How does a binder grip a surface where greasy side chains lie among negative charges? This site on the putative chemotaxis protein CheY from Candidatus Nitrosarchaeum limnium mixes leucines and a valine with glutamates and aspartates. Covering hydrocarbon is generally favorable, but burying a carboxylate is costly unless a polar partner replaces its water.

Target sequence: MGITAIIIEDDYELCEVEKELLELNEIVVLAIGNNGQEAVELYQKFKPDIVLMDVRMPNYDGIYGIENIRKFDPKSKIIMITAESNDDTIQKINELKASALILKPFDAAKLFKTIDGLFSKTEI

Starting nanobody: DVQLQESGGGLVQAGGSLRLSCAASGSLLSFLAVGWWRQAPGKEREFVARIISTGKIRLADSVKGRFTISIDSAENTLALQMNRLKPEDTAVYYCFAIGSRSYWGQGTQVTVSS

Predicted structure:
């Protein structure tokens, strides 16, 4: 039984590609959500090992998602994904202690290196 | 901004072949994925093929063994080689690329006559 994940992203095609990449590396994708409110609901339901969450989404964004997940699971492993590197967004993500931040566009190597880093730190 | 332009569509007899091309304004190798979708009249868009940045290829079951997808890095073009074409392959074919979000071309018409 491998690492479990949920994907929170409003772009359908990106979701499908992210899911394929995770599954190629034996990561089980338990669910896909499209906004930060769904992130909270799916996290509570499935308790995944990691969350891949886009920062910018309509209505309930990724900031909403991480804030509310951390209220009841401060040790959640959340990888935030963003197309923009503006100071305010990055500082907010750092203040919320996201487990990692990935800038778009990214490749598969970056994604897996980031995931490996989250679990390798625990072993050492 | 990402711009994608398809070419190579047209009319072909059943059993024939066509090669579609997609040119991008940026390097195709910099995308997380590139590929093709199609839409027949009155139907929803249908996935055809993609290449993800690891080089892994996925094809829809309906086109496996008949279609081949590839990137020509020297020309910076994405290609779809379509062999043994059937009337049900008739559709507008769209190039797509996944970067910060999904980007789509305008589409090229493929018509397969019986």

Numbering runs sequentially along each chain and follows no antibody scheme. The target's helices present Tyr12, Glu13, Leu14, Glu16, Val17, Glu20, Leu21, Leu24 and Ala108, while its loops supply Asp11 and Lys104 through Asp107. Every substitution is made in the running best nanobody, within its binding loops CDR1, CDR2 and CDR3. All structures and binding effects here are computed, and none has been measured.

## Mutant 1

What follows from tyrosine in place of Arg50 in CDR2, with serine in place of Gly99 and aspartate in place of Ser102 in CDR3? Computed binding goes down. Arg50 forms a salt bridge with the target's Glu20, which tyrosine cannot reproduce, and Ser102 hydrogen-bonds to the target's Asp11, which aspartate could repel. The mutant has no reliable pose, so this electrostatic explanation is an inference.

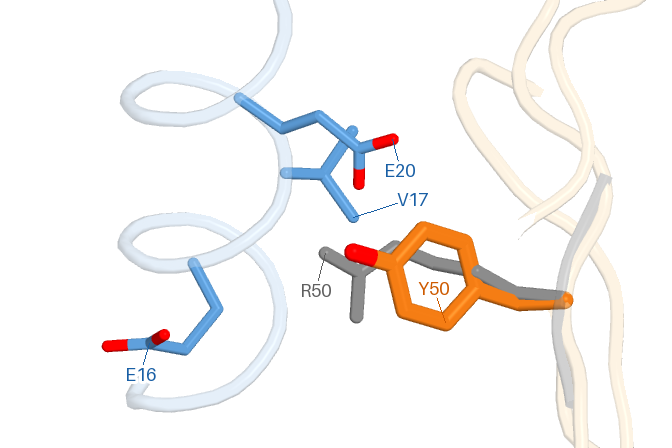
Tyrosine (orange) in place of Arg50 (gray), overlaid on the earlier pose, with target Glu16, Val17 and Glu20 (blue). Each close-up shows one of several predicted models, with close polar atoms joined by dashes; only those that persist from model to model count as bonds in the text.

## Mutant 2

How does the nanobody take serine in place of Leu32, alanine in place of Ser53 and glutamine in place of Gly99? It underperforms in silico and cannot be placed confidently. Leu32, in CDR1, rests against the target's Val17, Leu21, Phe106 and Asp107, whereas the other positions only graze the surface. Losing that hydrophobic cover is a plausible cause.

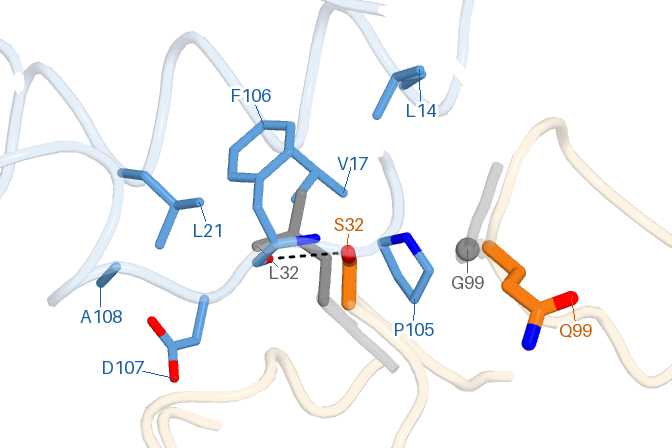
Serine in place of Leu32 and glutamine in place of Gly99, with target Val17, Leu21, Pro105 and Phe106.

## Mutant 3

What about lysine in place of Leu32, valine in place of Ile52 and arginine in place of Lys56? The set is predicted to weaken binding. In CDR2, Ile52 lies against the target's Glu20 and Leu21, and Lys56 against its Leu24. The new geometry is uncertain, but valine may leave a gap, and Lys32 would bring charge to a largely nonpolar patch.

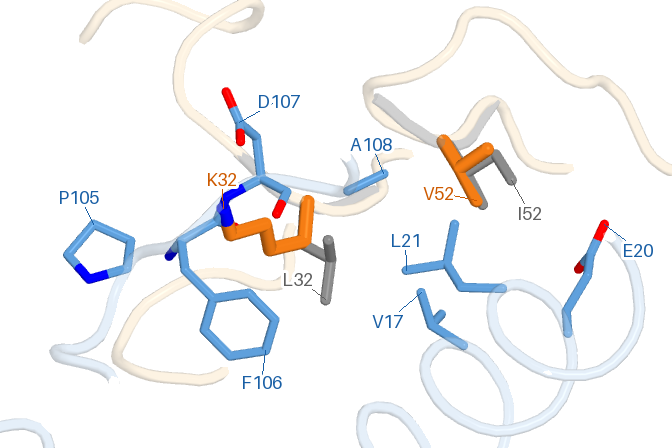
Lysine in place of Leu32 and valine in place of Ile52, overlaid on the earlier pose, with target Val17, Glu20, Leu21 and Phe106.

## Mutant 4

Is anything gained from phenylalanine in place of Leu32, tyrosine in place of Arg58 and valine in place of Gly99? No, this is expected to be a weaker binder. Arg58 and Gly99 have little contact to lose. Phenylalanine keeps position 32 hydrophobic, so shape may matter there too, though no dependable structure confirms it.

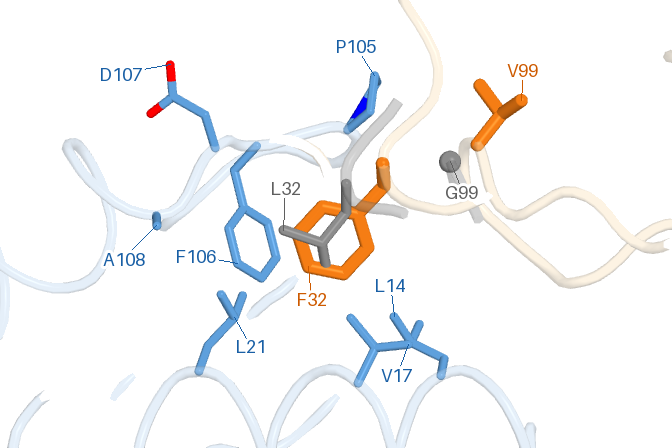
Phenylalanine in place of Leu32 and valine in place of Gly99, with target Val17, Leu21, Pro105 and Phe106.

## Mutant 5

What happens with arginine in place of Ser30, glutamate in place of Ser53 and glycine in place of Ser100? The combination is predicted to be deleterious, leaving the start as the running best. Of these residues, only Ser100 is well engaged, through packing and a backbone hydrogen bond with the target's Lys104. Glycine might loosen that stretch of CDR3, but the new contacts are unresolved.

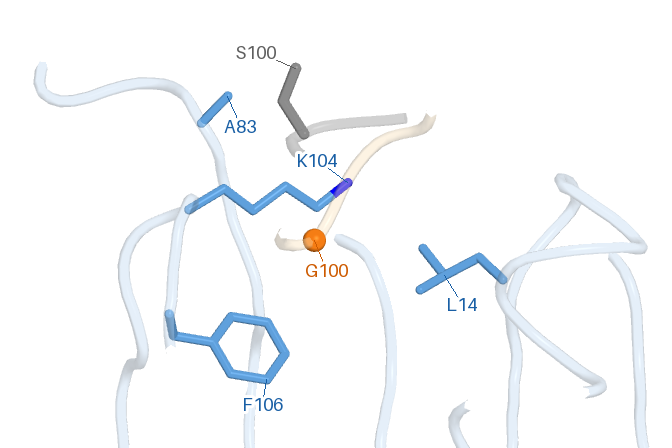
Glycine in place of Ser100, with target Leu14, Ala83, Lys104 and Phe106.

## Mutant 6

How do serine in place of Lys56, tryptophan in place of Gly99 and threonine in place of Ser102 fare? Computed binding goes up sharply, and this becomes the running best.

Position 56 trades contact with the target's Leu24 for a hydrogen bond to its Glu20. Trp99 lies against the target's Pro105, which glycine hardly reached, and aromatic rings generally suit proline. Thr102 retains the hydrogen bonds to the target's Asp11 and adds packing against its Glu13. The binder's Ile98 also reaches target Val17. Any of these may contribute, since the substitutions arrive together.

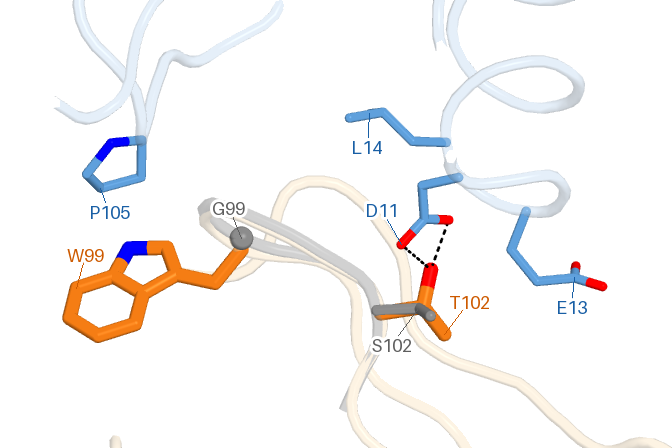
Threonine in place of Ser102 and tryptophan in place of Gly99, with target Asp11, Glu13, Leu14 and Pro105.

## Mutant 7

What comes of isoleucine in place of Leu32, tyrosine in place of Arg50 and alanine in place of Ser53? They are predicted to weaken binding greatly. No trustworthy pose emerges, but tyrosine again removes the charge paired with the target's Glu20, and isoleucine, branching nearer the backbone, may fit poorly where leucine sat.

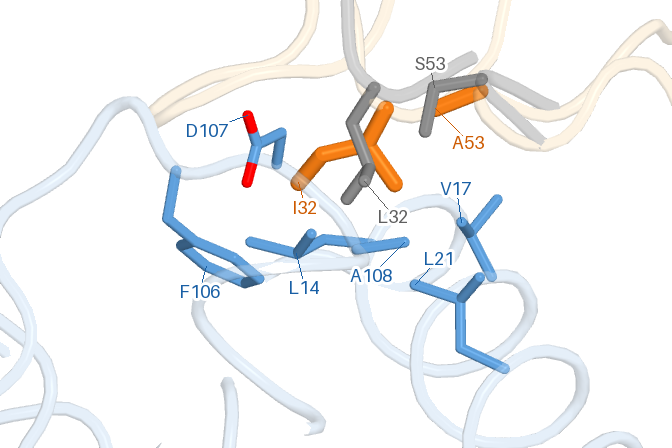
Isoleucine in place of Leu32 and alanine in place of Ser53, overlaid on the earlier pose, with target Val17, Leu21, Phe106 and Ala108.

## Mutant 8

Does it help to put glycine in place of Ala33, serine in place of Arg101 and asparagine in place of Thr102? The mutant underperforms badly in silico, and its placement is unclear. Ala33 touches the target's Val17, while Arg101 merely brushes its Asp11. Asparagine is polar but may miss the geometry of threonine's hydrogen bonding to that aspartate.

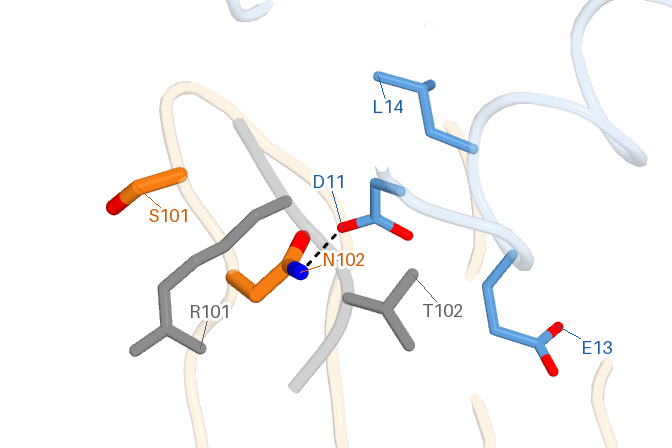
Asparagine in place of Thr102 and serine in place of Arg101, with target Asp11, Glu13 and Leu14.

## Mutant 9

Where do glycine in place of Leu32, lysine in place of Ser56 and leucine in place of Thr102 lead? Computed binding goes down steeply. The substitutions strip away a hydrophobic side chain and the hydroxyls facing the target's Glu20 and Asp11. Each loss could matter, and there is no credible pose to help separate them.

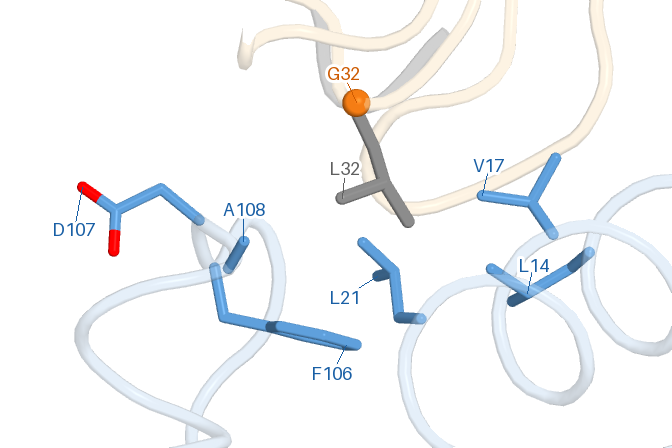
Glycine in place of Leu32, overlaid on the earlier pose, with target Val17, Leu21, Phe106 and Asp107.

## Mutant 10

What is the effect of proline in place of Ala33, aspartate in place of Phe96 and isoleucine in place of Thr102? It is predicted to be strongly deleterious. With the complex unresolved, chemistry offers only suggestions: proline may distort CDR1, Asp96 would put an acid near the target's Glu13, and isoleucine has no hydroxyl for its Asp11.

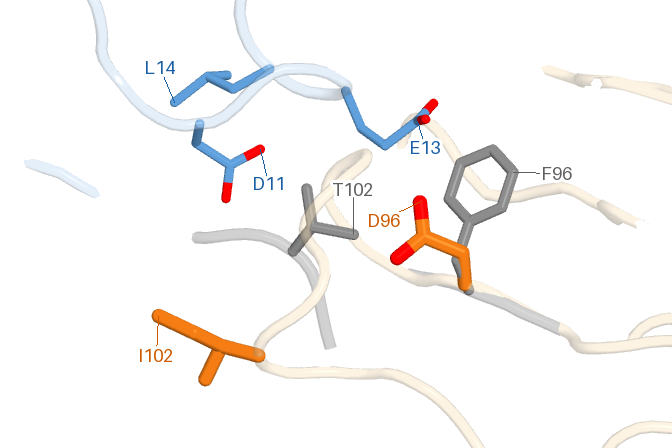
Isoleucine in place of Thr102 and aspartate in place of Phe96, overlaid on the earlier pose, with target Asp11, Glu13 and Leu14.

## Mutant 11

How about threonine in place of Leu32, leucine in place of Ile52 and leucine in place of Ser100? A much weaker binder is expected. In the running best, Ile52 fits against the target's Val17, Glu20 and Leu21, sharing a patch with the binder's Leu32. Reshaping both side chains may spoil that fit, although the new arrangement is unknown.

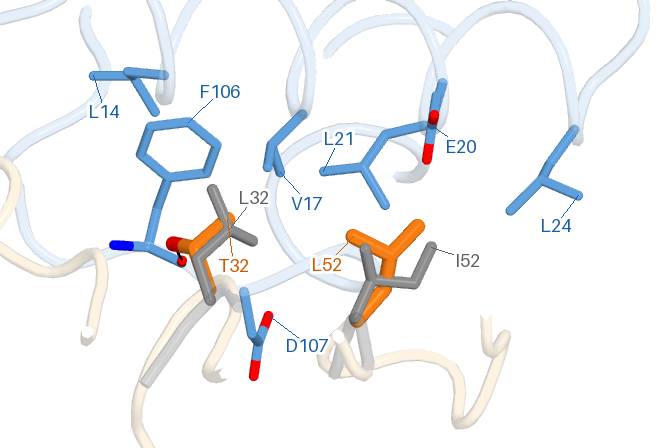
Threonine in place of Leu32 and leucine in place of Ile52, with target Val17, Glu20, Leu21 and Phe106.

## Mutant 12

What do tryptophan in place of Ile52, lysine in place of Arg101 and serine in place of Thr102 do? Computed binding goes far down, with no settled pose. Serine at 102 already bonded to the target's Asp11 in the starting design, so crowding by Trp52 is a natural suspect. Losing threonine's contact with target Glu13 may also count.

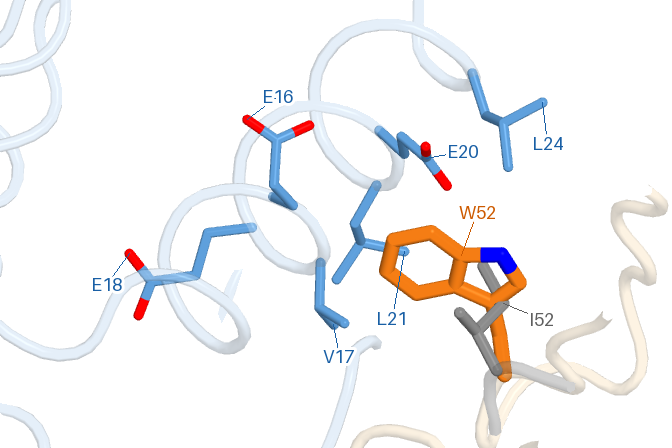
Tryptophan in place of Ile52, with target Val17, Glu20, Leu21 and Leu24.

## Mutant 13

What results from glycine in place of Ala33, valine in place of Ile98 and aspartate in place of Ser100? The mutant outperforms the running best in silico and replaces it.

Val98 keeps contact with the target's Glu13 and Leu14, but it and Gly33 largely let go of target Val17. Asp100 preserves the backbone hydrogen bond and packing with the target's Lys104, whose charge may suit it. Elsewhere, Arg50 gains a salt bridge to target Glu13, and Phe96 settles against that glutamate. Leu32 and Arg50 lose their packing against target Val17, and Leu32 also leaves target Leu21. Better charge pairing may outweigh the lost hydrophobic contact.

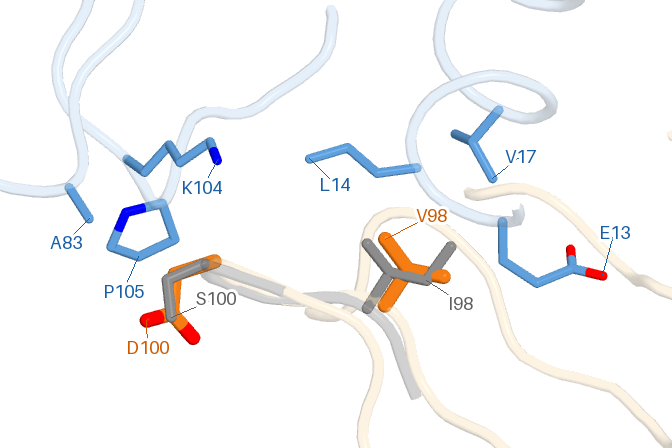
Aspartate in place of Ser100 and valine in place of Ile98, with target Glu13, Leu14, Val17 and Lys104.

## Mutant 14

How does the design respond to tyrosine in place of Arg58, leucine in place of Trp99 and valine in place of Asp100? The set is predicted to be roughly neutral and is not kept. Arg58, by now salt-bridged to the target's Glu20, gives way to a ring that leans on it. Leu99 still covers target Pro105, and Val100 keeps the contacts with target Lys104, a reminder that backbone hydrogen bonds need no polar side chain.

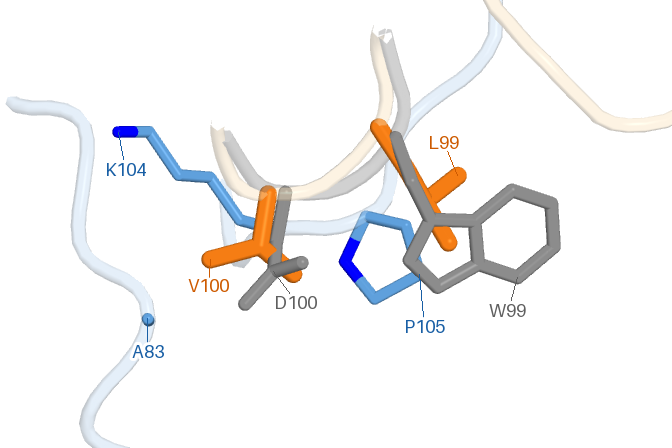
Valine in place of Asp100 and leucine in place of Trp99, with target Ala83, Lys104 and Pro105.

## Mutant 15

What follows from asparagine in place of Arg50, methionine in place of Val98 and aspartate in place of Thr102? They are predicted to weaken binding severely. Arg50 now bridges the target's Glu13 and Glu20, so removing it while adding an acid near target Asp11 probably sets like charges against each other. Methionine's fit cannot be judged without a reliable model.

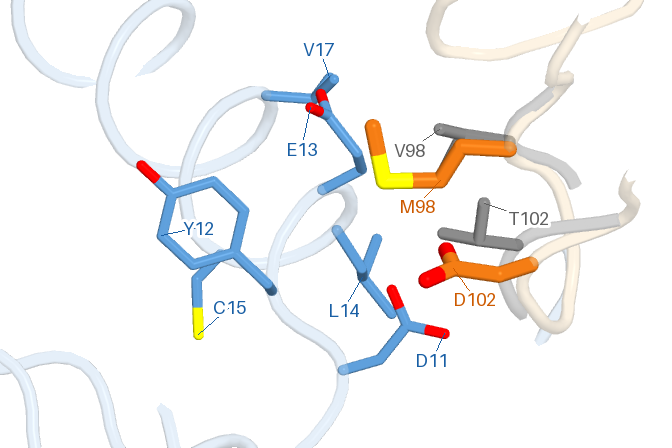
Methionine in place of Val98 and aspartate in place of Thr102, overlaid on the earlier pose, with target Asp11, Glu13 and Leu14.

## Mutant 16

What happens with phenylalanine in place of Arg50, arginine in place of Ile52 and leucine in place of Asp100? This is expected to be a far weaker binder. Its pose is uncertain, but the location of CDR2's positive charge may matter: phenylalanine cannot form salt bridges, and Arg52 would meet the target's nonpolar Val17 and Leu21 as well as its Glu20.

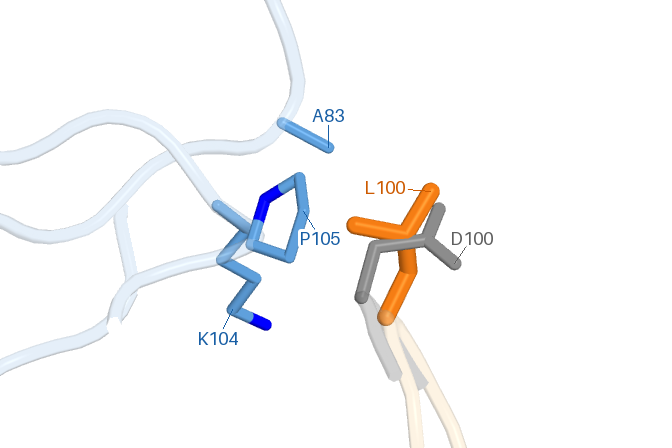
Leucine in place of Asp100, with target Ala83, Lys104 and Pro105.

## Mutant 17

What about isoleucine in place of Leu28, isoleucine in place of Val34 and glutamine in place of Ser53? Together they are predicted to strengthen binding, and all are carried forward. Ser53 only skims the target's Leu21 and Ala108, whereas the longer glutamine lies against its Asp107 and hydrogen-bonds to the backbone of its Ala108. That reach is the visible explanation, though the CDR1 substitutions, which make no lasting target contact, could help indirectly.

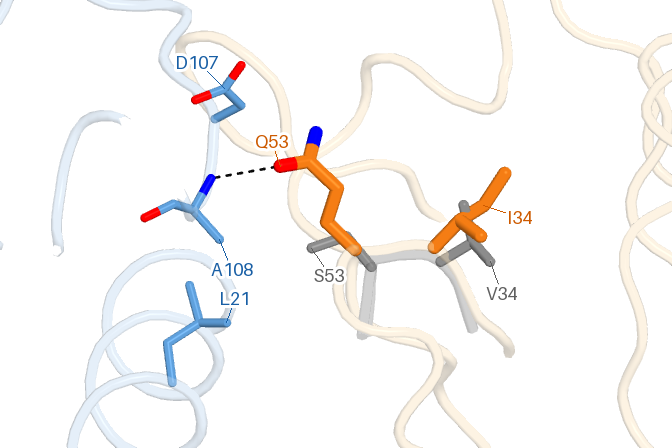
Glutamine in place of Ser53 and isoleucine in place of Val34, with target Leu21, Asp107 and Ala108.

## Mutant 18

How do alanine in place of Gly33, serine in place of Gln53 and glutamate in place of Trp99 fare? Computed binding goes down. Ala33 regains contact with the target's Val17, but Ser53 gives up glutamine's hold on its Asp107 and Ala108. Glu99 still meets target Pro105, although a charged side chain is probably a poorer partner for that ring.

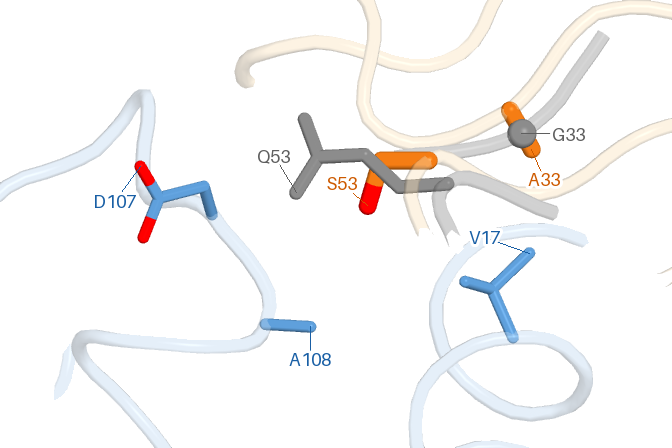
Serine in place of Gln53 and alanine in place of Gly33, with target Val17, Asp107 and Ala108.

## What this target wants

The best design overall is mutant 17, which also carries the substitutions of mutants 6 and 13. Its interface is modelled with confidence, and it is predicted to bind far more strongly than the start.

Final sequence: DVQLQESGGGLVQAGGSLRLSCAASGSILSFLGIGWWRQAPGKEREFVARIIQTGSIRLADSVKGRFTISIDSAENTLALQMNRLKPEDTAVYYCFAVWDRTYWGQGTQVTVSS

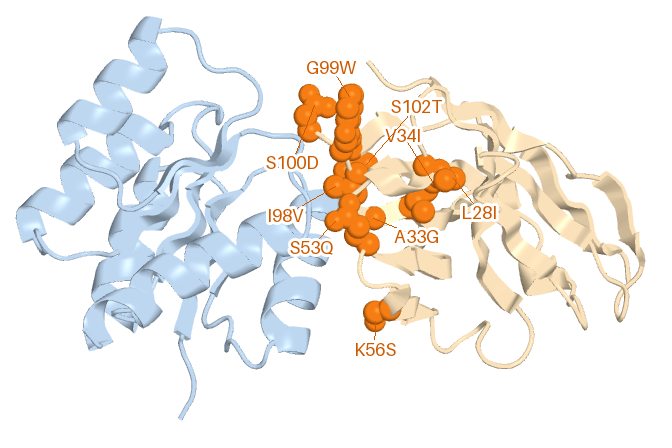
The final complex, with the target pale blue, the binder pale orange and side chains that differ from the start as orange spheres.

The predictions favor polar partners for the target's acids: arginine at binder position 50 for Glu13 and Glu20, serine at 56 for Glu20, and threonine at 102 for Asp11. Around these, they favor well-fitted hydrophobic residues. Leu32 meets the target's Phe106 and Asp107, Ile52 its Val17 and Leu21, and Val98 its Glu13 and Leu14. The binder's Phe96 and framework Trp37 also lie against target Glu13, with the never-varied Trp37 adding a hydrogen bond.

Along the target's stretch from Lys104 to Ala108, the models favor a backbone hydrogen bond from binder position 100, where serine, aspartate and valine all serve. They also favor a large nonpolar side chain at 99, either tryptophan or leucine, and glutamine's polar reach at 53.

The predictions argue against removing the binder's Arg50, reshaping its Leu32 or Ile52, or losing the hydroxyl at 102. Every mutant that does so underperforms in silico, although each carries other substitutions, so these warnings rest on recurring patterns and not on isolated tests.